# Mutating a nanobody against the RNase YbeY

The target was YbeY from Candidatus Curtissbacteria, a ribonuclease involved in ribosomal RNA maturation, or possibly one domain of it. Its binding site was largely helical, with a few loop residues, and mixed charged side chains with hydrophobic ones.

Target sequence: MVRVLITTESQYPIDQKVVKKAIFDTLKRCKIKGDYEISVLVAGKKKMLDLSRKYLKDNSLHEVLAFSQEESGGSFGKPRDNVLRLGDVVLCWPEVLKCASCDGVETDDEVYLLTTHAVLHLLGEHHD

Starting nanobody: EVQLVESGGGLVRAGGSLRLSCAASLRGINSRYVEMGWFRQDPGKEREFVAAINTRFGDTSYPDSVKGRFTISKDNARNAVYLQMNNLKPEDTAVYYCAVSRDPFSFGGNYDYWGQGTQVTVSS

Co-folded model of the target and the binder:
Amino acid sequence: MVRVLITTESQYPIDQKVVKKAIFDTLKRCKIKGDYEISVLVAGKKKMLDLSRKYLKDNSLHEVLAFSQEESGGSFGKPRDNVLRLGDVVLCWPEVLKCASCDGVETDDEVYLLTTHAVLHLLGEHHD
Amino acid sequence: EVQLVESGGGLVRAGGSLRLSCAASLRGINSRYVEMGWFRQDPGKEREFVAAINTRFGDTSYPDSVKGRFTISKDNARNAVYLQMNNLKPEDTAVYYCAVSRDPFSFGGNYDYWGQGTQVTVSS
Repeated sequence: MVRVLITTESQYPIDQKVVKKAIFDTLKRCKIKGDYEISVLVAGKKKMLDLSRKYLKDNSLHEVLAFSQEESGGSFGKPRDNVLRLGDVVLCWPEVLKCASCDGVETDDEVYLLTTHAVLHLLGEHHD
Repeated sequence: EVQLVESGGGLVRAGGSLRLSCAASLRGINSRYVEMGWFRQDPGKEREFVAAINTRFGDTSYPDSVKGRFTISKDNARNAVYLQMNNLKPEDTAVYYCAVSRDPFSFGGNYDYWGQGTQVTVSS
């Protein structure tokens, strides 16, 4: 069982069902078992740049970032008792919109794609 | 129209290496949103998934039978996909096919377009 905790900076109009679907589909395809928690932050450019600088030592603006529990030290949220954290995903909403336009797809399709990619990254770091 | 042309097959001794190439023309589909893959098949046997990579992020997947020995990669500038095959075994002998799925996260599932195949033979 996986719990998805979504926090949105401002009133960014992300469809949270799309985020959850991408996570569940990815975990199912990868046959992940156990009770896990994943946090998703939907953020603006300033927050994303701050995170990139703090954790990646990188001044680049990214559309999505993923941090394992070890990388972030749990800075974005605390797991509930008796549930292991898979990690954190951060989506930069303005960059999501820009990438959807560049990719020639709808925003929800881009959200699904970026979230799937981020979860695969987290799984590679935990299941190496 | 989608066209896939494999090359790089041949005869190699067990323990050796080969690198397969797939030149792709992806006209008429969203080439940024596909999965490209390698499959193999012996006569009289079912086709077996070998490796996949999505074009957007380079996320890869492999079955356990080849994990650690085979590596799929892509070259966006050449619109090409490669399969590096190391530590080859006689059971790796097959016709290898390049393929494309319009689902970028098919994970070796449903594929829409197929190449003609290239023979790989691994001798003792």

All structures and binding changes described here are a computer model's predictions, not experimental observations. Residues are numbered sequentially along each chain, not by an antibody scheme. Every round mutated the nanobody and was compared with the running best, initially the starting design. Both chains have an Asp103, so its owner is always named.

## Round 1: aspartate in place of Arg32, tryptophan in place of Phe57

The binder's Arg32, in CDR1, formed a salt bridge with target Asp103, while Phe57, in CDR2, lay against target Leu113, Leu114 and His117. The pair was predicted to be deleterious, and no reliable binding geometry emerged. Aspartate would have set one negative charge against another, and tryptophan may have been too large, but their effects could not be separated.

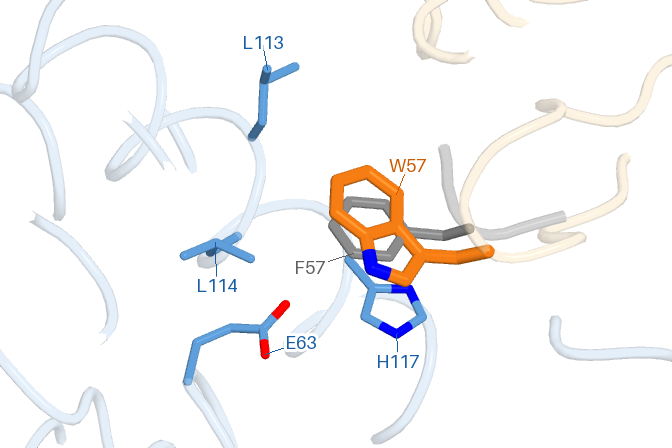
Tryptophan in place of Phe57 near target Leu113, Leu114 and His117, with the old side chain gray, the new one orange and target residues blue. Each close-up shows one of several predicted models, with close polar atoms joined by dashes; the text counts only contacts that most of the models share.

## Round 2: asparagine in place of Tyr33, methionine in place of Phe107

Tyr33, in CDR1, hydrogen-bonded to the target's Asp103 and Glu110 and contacted its Val105 and Leu113. Phe107, in CDR3, rested on target Arg29 and Leu120. The modelled interaction got stronger, and this variant became the running best. Asn33 retained only Leu113, while Met107 met target Cys30 and Leu120. The tyrosine's hydrogen bonds were apparently dispensable, and a flexible methionine may have fitted more easily than a ring.

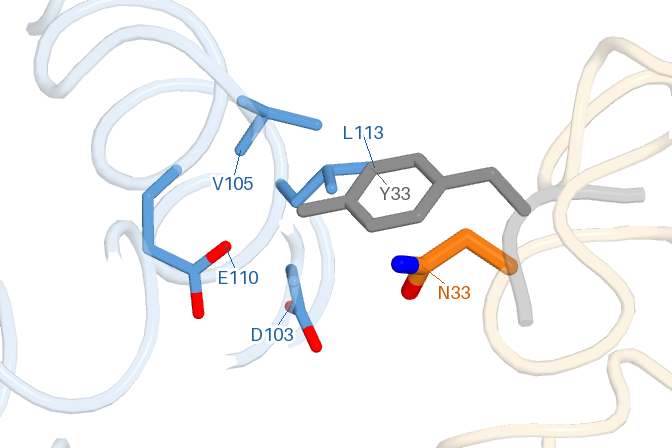
Asparagine in place of Tyr33, with target Asp103, Val105, Glu110 and Leu113.

## Round 3: asparagine in place of Asp59, serine in place of Phe105

Asp59, in CDR2, hydrogen-bonded to target His117. Phe105, in CDR3, covered target Leu113, Thr116, His117 and Leu120, and made a backbone hydrogen bond to Arg29. This variant underperformed badly in silico and could not be placed on the target with confidence. Serine would have left a largely hydrophobic patch uncovered, though losing the charge at 59 may also have mattered.

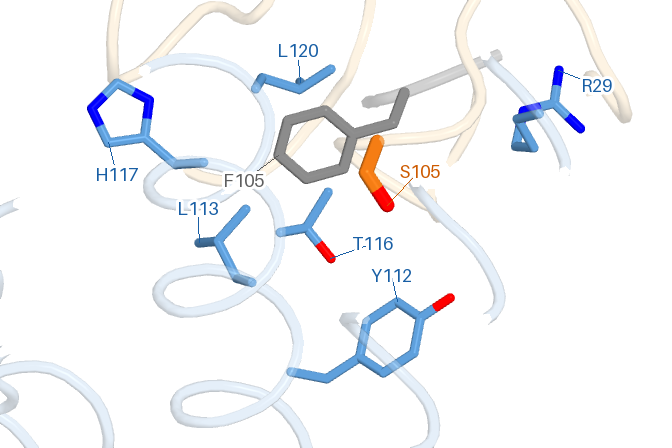
Serine in place of Phe105, with target Arg29, Leu113, Thr116, His117 and Leu120.

## Round 4: isoleucine in place of Phe57, threonine in place of Asp59

The binder's Phe57 sat on target Leu114 and His117, and Asp59 hydrogen-bonded to that same histidine. Changing both was predicted to be severely damaging, leaving no dependable model of the complex. Isoleucine is hydrophobic but lacks a flat ring, and threonine may have been too short to preserve the hydrogen bond.

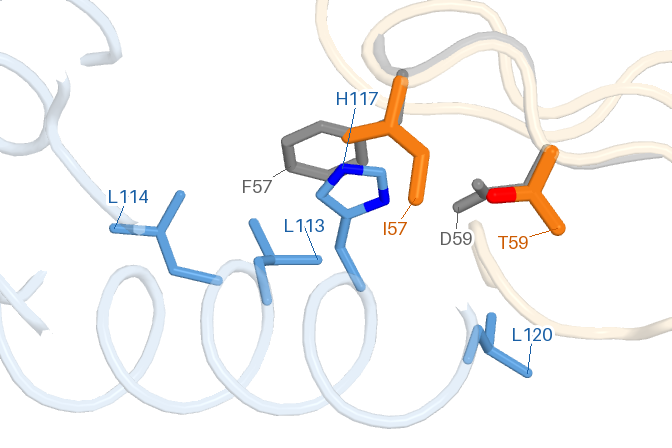
Isoleucine in place of Phe57 and threonine in place of Asp59, overlaid on the earlier pose beside target Leu114, His117 and Leu120.

## Round 5: tyrosine in place of Phe57, alanine in place of Pro104

Phe57 again started against target Leu114 and His117, while Pro104, in CDR3, leaned on target Leu113. The result was predicted to be neutral, so the running best stayed. Tyr57 kept the ring's contacts and added a hydrogen bond to target Glu110, whereas Ala104 only grazed Leu113. Either both mutations mattered little, or a gain offset a loss.

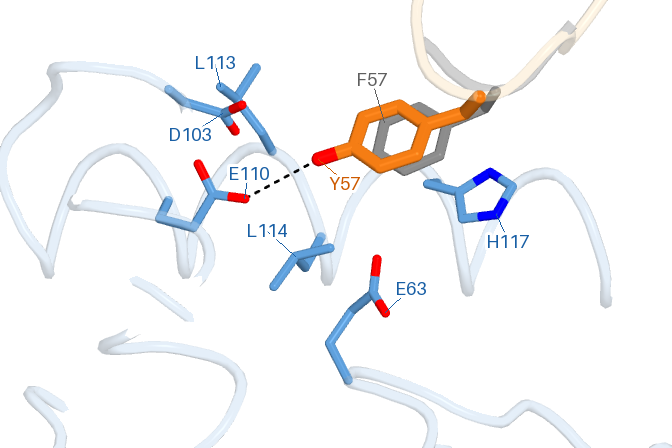
Tyrosine in place of Phe57, with target Glu110, Leu113, Leu114 and His117.

## Round 6: leucine in place of Arg56, glutamine in place of Phe105

Arg56, in CDR2, formed salt bridges with the target's Glu63, Asp103 and Glu110. Phe105 spanned the target surface from Leu113 to Leu120. The modelled interaction got much weaker, and the binder's position became uncertain. Both swaps plausibly mismatched their surroundings, offering a hydrocarbon to an acidic cluster and a polar amide to leucines.

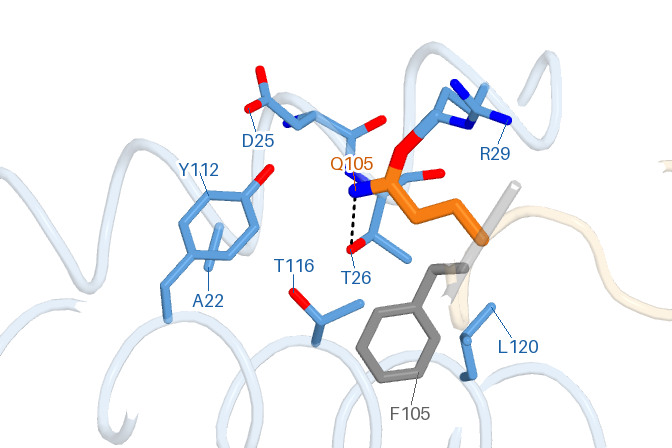
Glutamine in place of Phe105, with target Arg29, Tyr112, Thr116 and Leu120.

## Round 7: isoleucine in place of Asn33, histidine in place of Asp59

The binder's Asn33 touched target Leu113, and Asp59 hydrogen-bonded to target His117. The combination was predicted to be beneficial and was carried forward. Ile33 contacted the target's Asp103 as well as Leu113, and His59 kept the hydrogen bond while resting against His117 and Leu120. Elsewhere, binder Arg32 gained a hydrogen bond to the backbone of target Cys102. Closer packing at either mutated position could explain the gain.

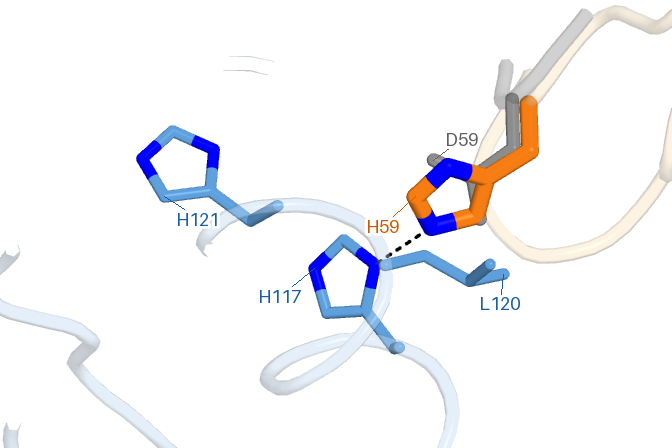
Histidine in place of Asp59, with target His117, Leu120 and His121.

## Round 8: phenylalanine in place of Ile33, tyrosine in place of Phe105

Ile33 lay against the target's Asp103 and Leu113. Phe105 covered target Leu113, Thr116 and Leu120, with its backbone bond to Arg29. In silico, the variant underperformed by a wide margin. Tyr105 reproduced the old contacts, but Phe33 shifted to target Val105, Asp109 and Leu113, and binder Arg32 lost its bond to Cys102. The ring may have displaced CDR1, although the contacts hardly accounted for so large a drop.

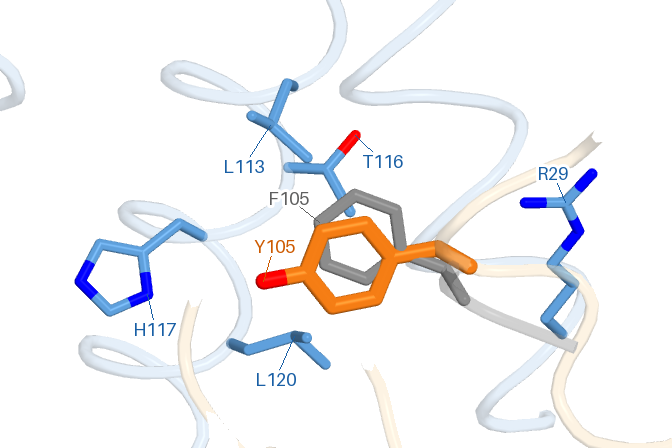
Tyrosine in place of Phe105, with target Arg29, Leu113, Thr116 and Leu120.

## Round 9: isoleucine in place of Thr55, phenylalanine in place of Met107

Thr55, in CDR2, had no consistent contact with the target, and Met107 touched target Leu120. These mutations were predicted to be strongly deleterious, and no trustworthy complex was obtained. Because the starting design had accommodated Phe107, suspicion fell partly on Ile55, which might have altered the loop carrying Arg56 and Phe57. The contacts alone offered no explanation.

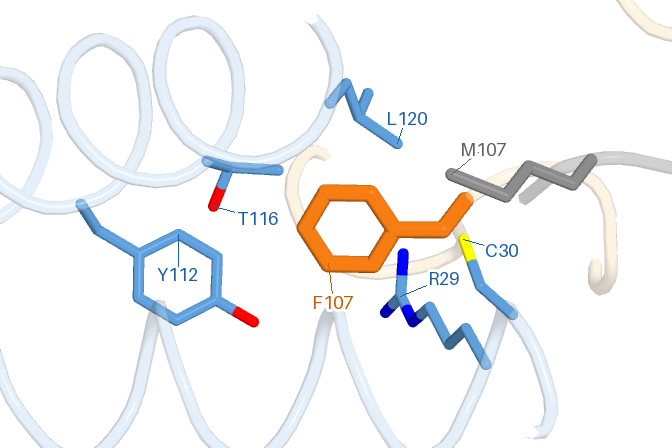
Phenylalanine in place of Met107, superimposed on the earlier pose near target Arg29, Cys30 and Leu120.

## Round 10: serine in place of Arg32, serine in place of binder Asp103

Arg32 bonded to the backbone of target Cys102 and paired with target Asp103. The binder's own Asp103, in CDR3, formed a salt bridge with target Arg29. Here the modelled interaction got weaker. Ser32 merely brushed target Asp103 and Ser103 made no lasting contact, so the loss of charge pairing was the likely cost.

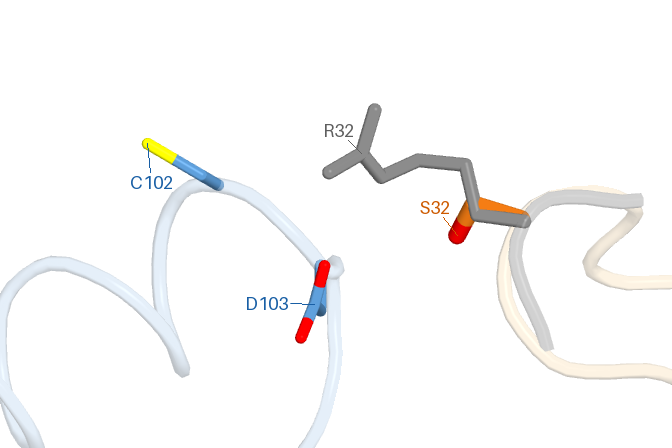
Serine in place of Arg32, with target Cys102 and Asp103.

## Round 11: aspartate in place of Phe57, phenylalanine in place of His59

Phe57 contacted target Leu113, Leu114 and His117, while His59 hydrogen-bonded to His117 and touched Leu120. The prediction was that this pair would be highly damaging, with no well-defined placement of the binder. Aspartate would have pressed a charge against leucines, and phenylalanine's side chain could not have supplied the hydrogen bond.

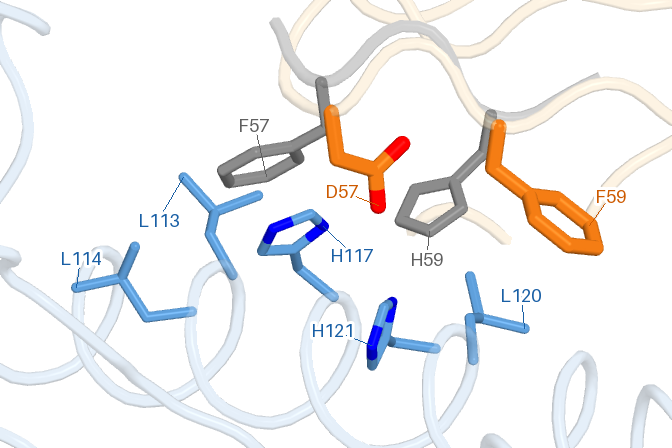
Aspartate in place of Phe57 and phenylalanine in place of His59, laid over the earlier pose with target Leu113, Leu114, His117 and Leu120.

## Round 12: aspartate in place of His59, tyrosine in place of Phe105

The binder's His59 engaged target His117 and Leu120, and Phe105 lay across target Leu113, Thr116 and Leu120. This variant outperformed the running best in silico and replaced it. Asp59 held the hydrogen bond to His117, and Tyr105 kept the ring's contacts. Binder Pro104 and Met107 gained contact with target Leu113 and Arg29 respectively, while Ile33 traded Leu113 for target Val105. CDR3 may have settled more snugly, and Tyr105's presence here made Phe33 the likelier problem in round 8.

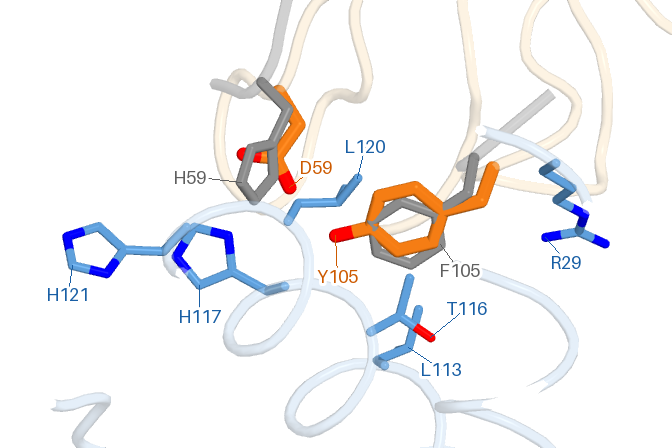
Tyrosine in place of Phe105 and aspartate in place of His59, with target Arg29, Leu113, Thr116, His117 and Leu120.

## Round 13: valine in place of Arg32, histidine in place of Arg56

Both binder arginines paired with target Asp103. Arg32 also bonded to target Cys102, and Arg56 to target Glu63 and Glu110. Replacing them made the modelled interaction far weaker and left the binding mode unresolved. Valine is uncharged and histidine is short and mostly neutral, so the acidic cluster probably went without a partner.

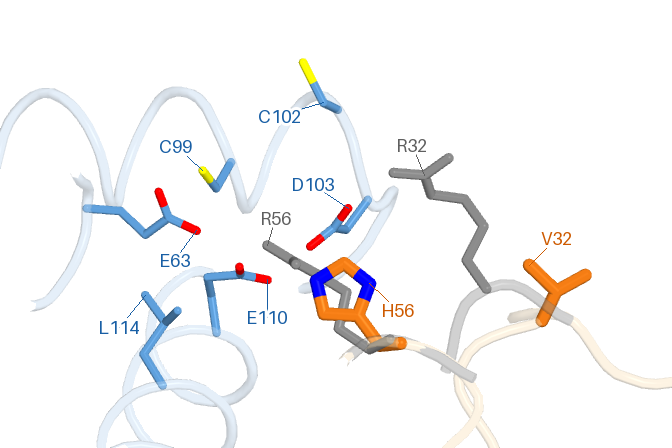
Histidine in place of Arg56 and valine in place of Arg32, with target Glu63, Cys102, Asp103 and Glu110.

## Round 14: tyrosine in place of Arg32, glutamate in place of Phe57

Arg32 reached the target's Cys102 and Asp103, and Phe57 covered its Leu113, Leu114 and His117. A large deleterious effect was predicted, and the model found no convincing arrangement. As in round 11, an acid faced the leucines, and it may also have been repelled by target Glu110. Tyr32's share was unknown.

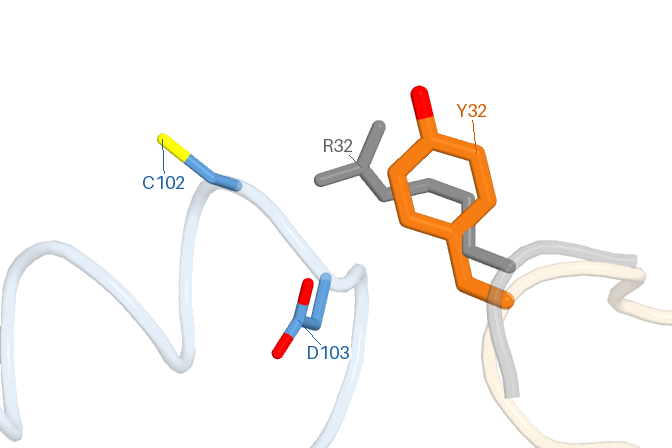
Tyrosine in place of Arg32, overlaid on the earlier pose with target Cys102 and Asp103.

## Round 15: glutamine in place of Arg32, leucine in place of Ile33

Arg32 held its bonds to the target's Cys102 and Asp103, and Ile33 touched the target's Asp103 and Val105. The mutations were predicted to be tolerated but were not kept. Gln32 made only glancing contacts, while Leu33 sat on target Val105 and Leu113. The salt bridge at 32 thus seemed expendable, at least alongside leucine, which may have compensated.

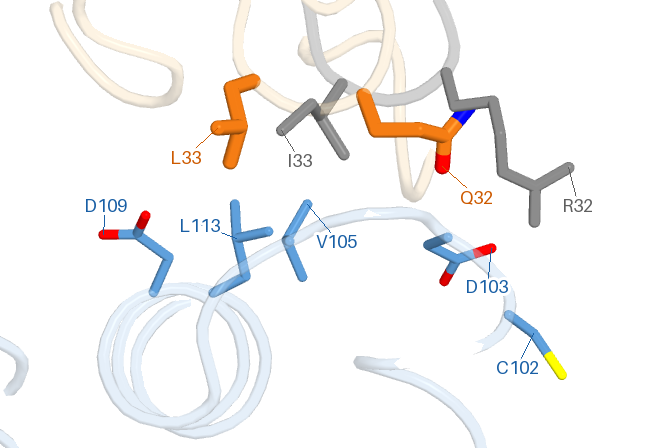
Leucine in place of Ile33 and glutamine in place of Arg32, with target Cys102, Asp103, Val105 and Leu113.

## Round 16: threonine in place of Asp59, tryptophan in place of Tyr105

Asp59 hydrogen-bonded to target His117 and touched Leu120, while Tyr105 covered target Leu113, Thr116 and Leu120. The variant underperformed in silico. Thr59 scarcely reached His117. Trp105 kept the old contacts and added His117, but binder Pro104 came away from Leu113. The missing hydrogen bond was a plausible cause, as was crowding by the larger ring.

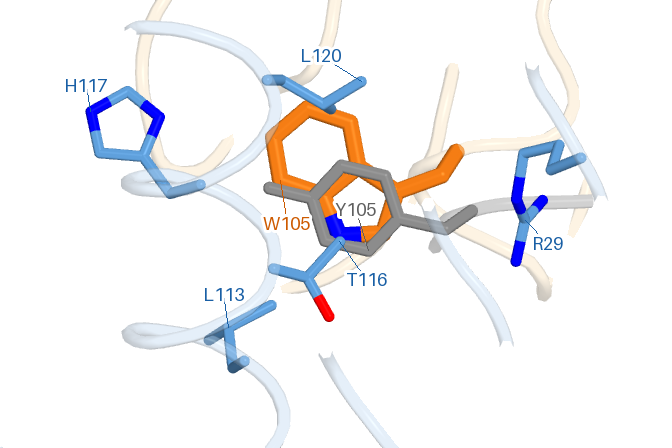
Tryptophan in place of Tyr105, with target Arg29, Leu113, Thr116, His117 and Leu120.

## Round 17: valine in place of Asn30, histidine in place of Ile33

Asn30, in CDR1, hydrogen-bonded to the backbone of target Asp103, and Ile33 contacted that residue and target Val105. The predicted effect was neutral, leaving the running best unchanged. Val30 leaned on Val105, and His33 touched Val105 and Leu113 and hydrogen-bonded to target Glu110. Binder Arg32 lost its bond to Cys102, so CDR1 seemingly exchanged one set of contacts for a comparable one.

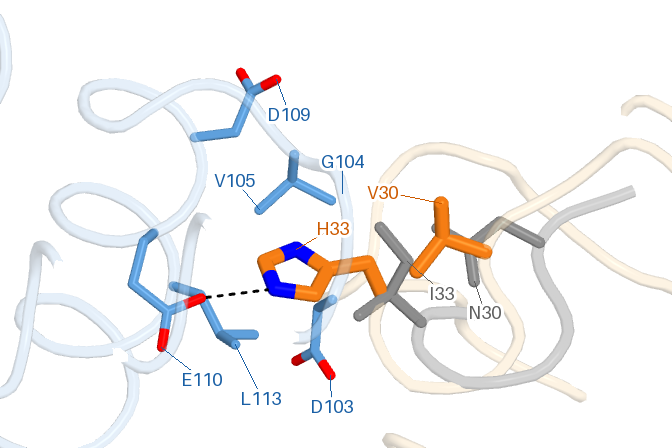
Histidine in place of Ile33 and valine in place of Asn30, with target Asp103, Val105, Glu110 and Leu113.

## Round 18: glutamate in place of Asp59, glutamate in place of binder Asp103

Asp59 engaged target His117 and Leu120, and the binder's Asp103 paired with target Arg29. Lengthening both acids was predicted to be deleterious. Glu59 still hydrogen-bonded to His117 but left Leu120, and Glu103 lost the salt bridge. Since the charges were unchanged, side-chain length probably mattered.

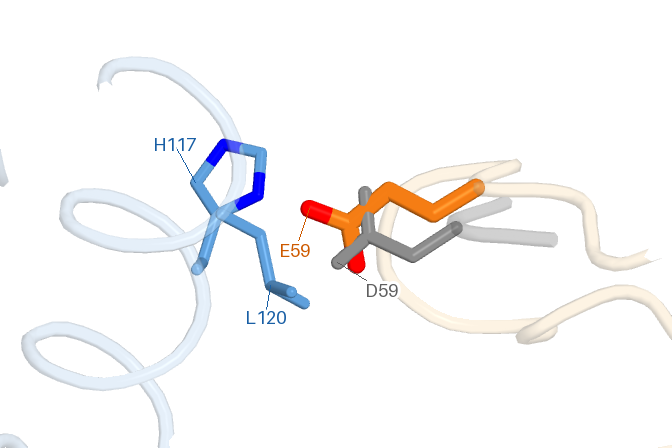
Glutamate in place of Asp59, with target His117 and Leu120.

## The final design and what the target wants

The best design overall came from round 12. It carried isoleucine in place of Tyr33, tyrosine in place of Phe105 and methionine in place of Phe107. It far outperformed the starting nanobody in silico, though its interface was modelled with only moderate confidence.

Final nanobody: EVQLVESGGGLVRAGGSLRLSCAASLRGINSRIVEMGWFRQDPGKEREFVAAINTRFGDTSYPDSVKGRFTISKDNARNAVYLQMNNLKPEDTAVYYCAVSRDPYSMGGNYDYWGQGTQVTVSS

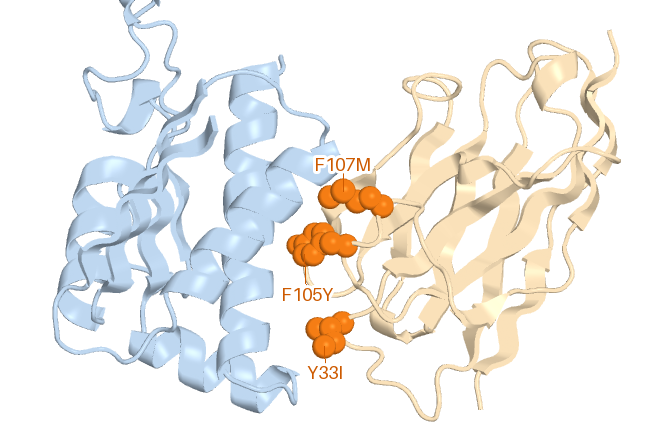
The final complex, with the target pale blue, the binder pale orange and side chains that differ from the start as orange spheres.

Mutations always came in pairs, so preferences at single positions remained inferences. The predictions favored phenylalanine or tyrosine at binder positions 57 and 105, covering the target's helical surface of Leu113, Leu114, Thr116, His117 and Leu120, with methionine at 107 beside Leu120. They also favored Arg56 facing the target's Glu63, Asp103 and Glu110, aspartate or histidine at 59 to hydrogen-bond with target His117, and aspartate at binder position 103 opposite target Arg29.

CDR1 was more forgiving. Position 33 suited a medium-sized side chain such as isoleucine, leucine or histidine near target Val105, and Arg32 could give way to glutamine alongside Leu33. The predictions argued against removing the ring at 57 or 105, removing the charge at 56, placing an acid at 32 or phenylalanine at 33, and losing the hydrogen bond at 59 or the salt bridge to target Arg29.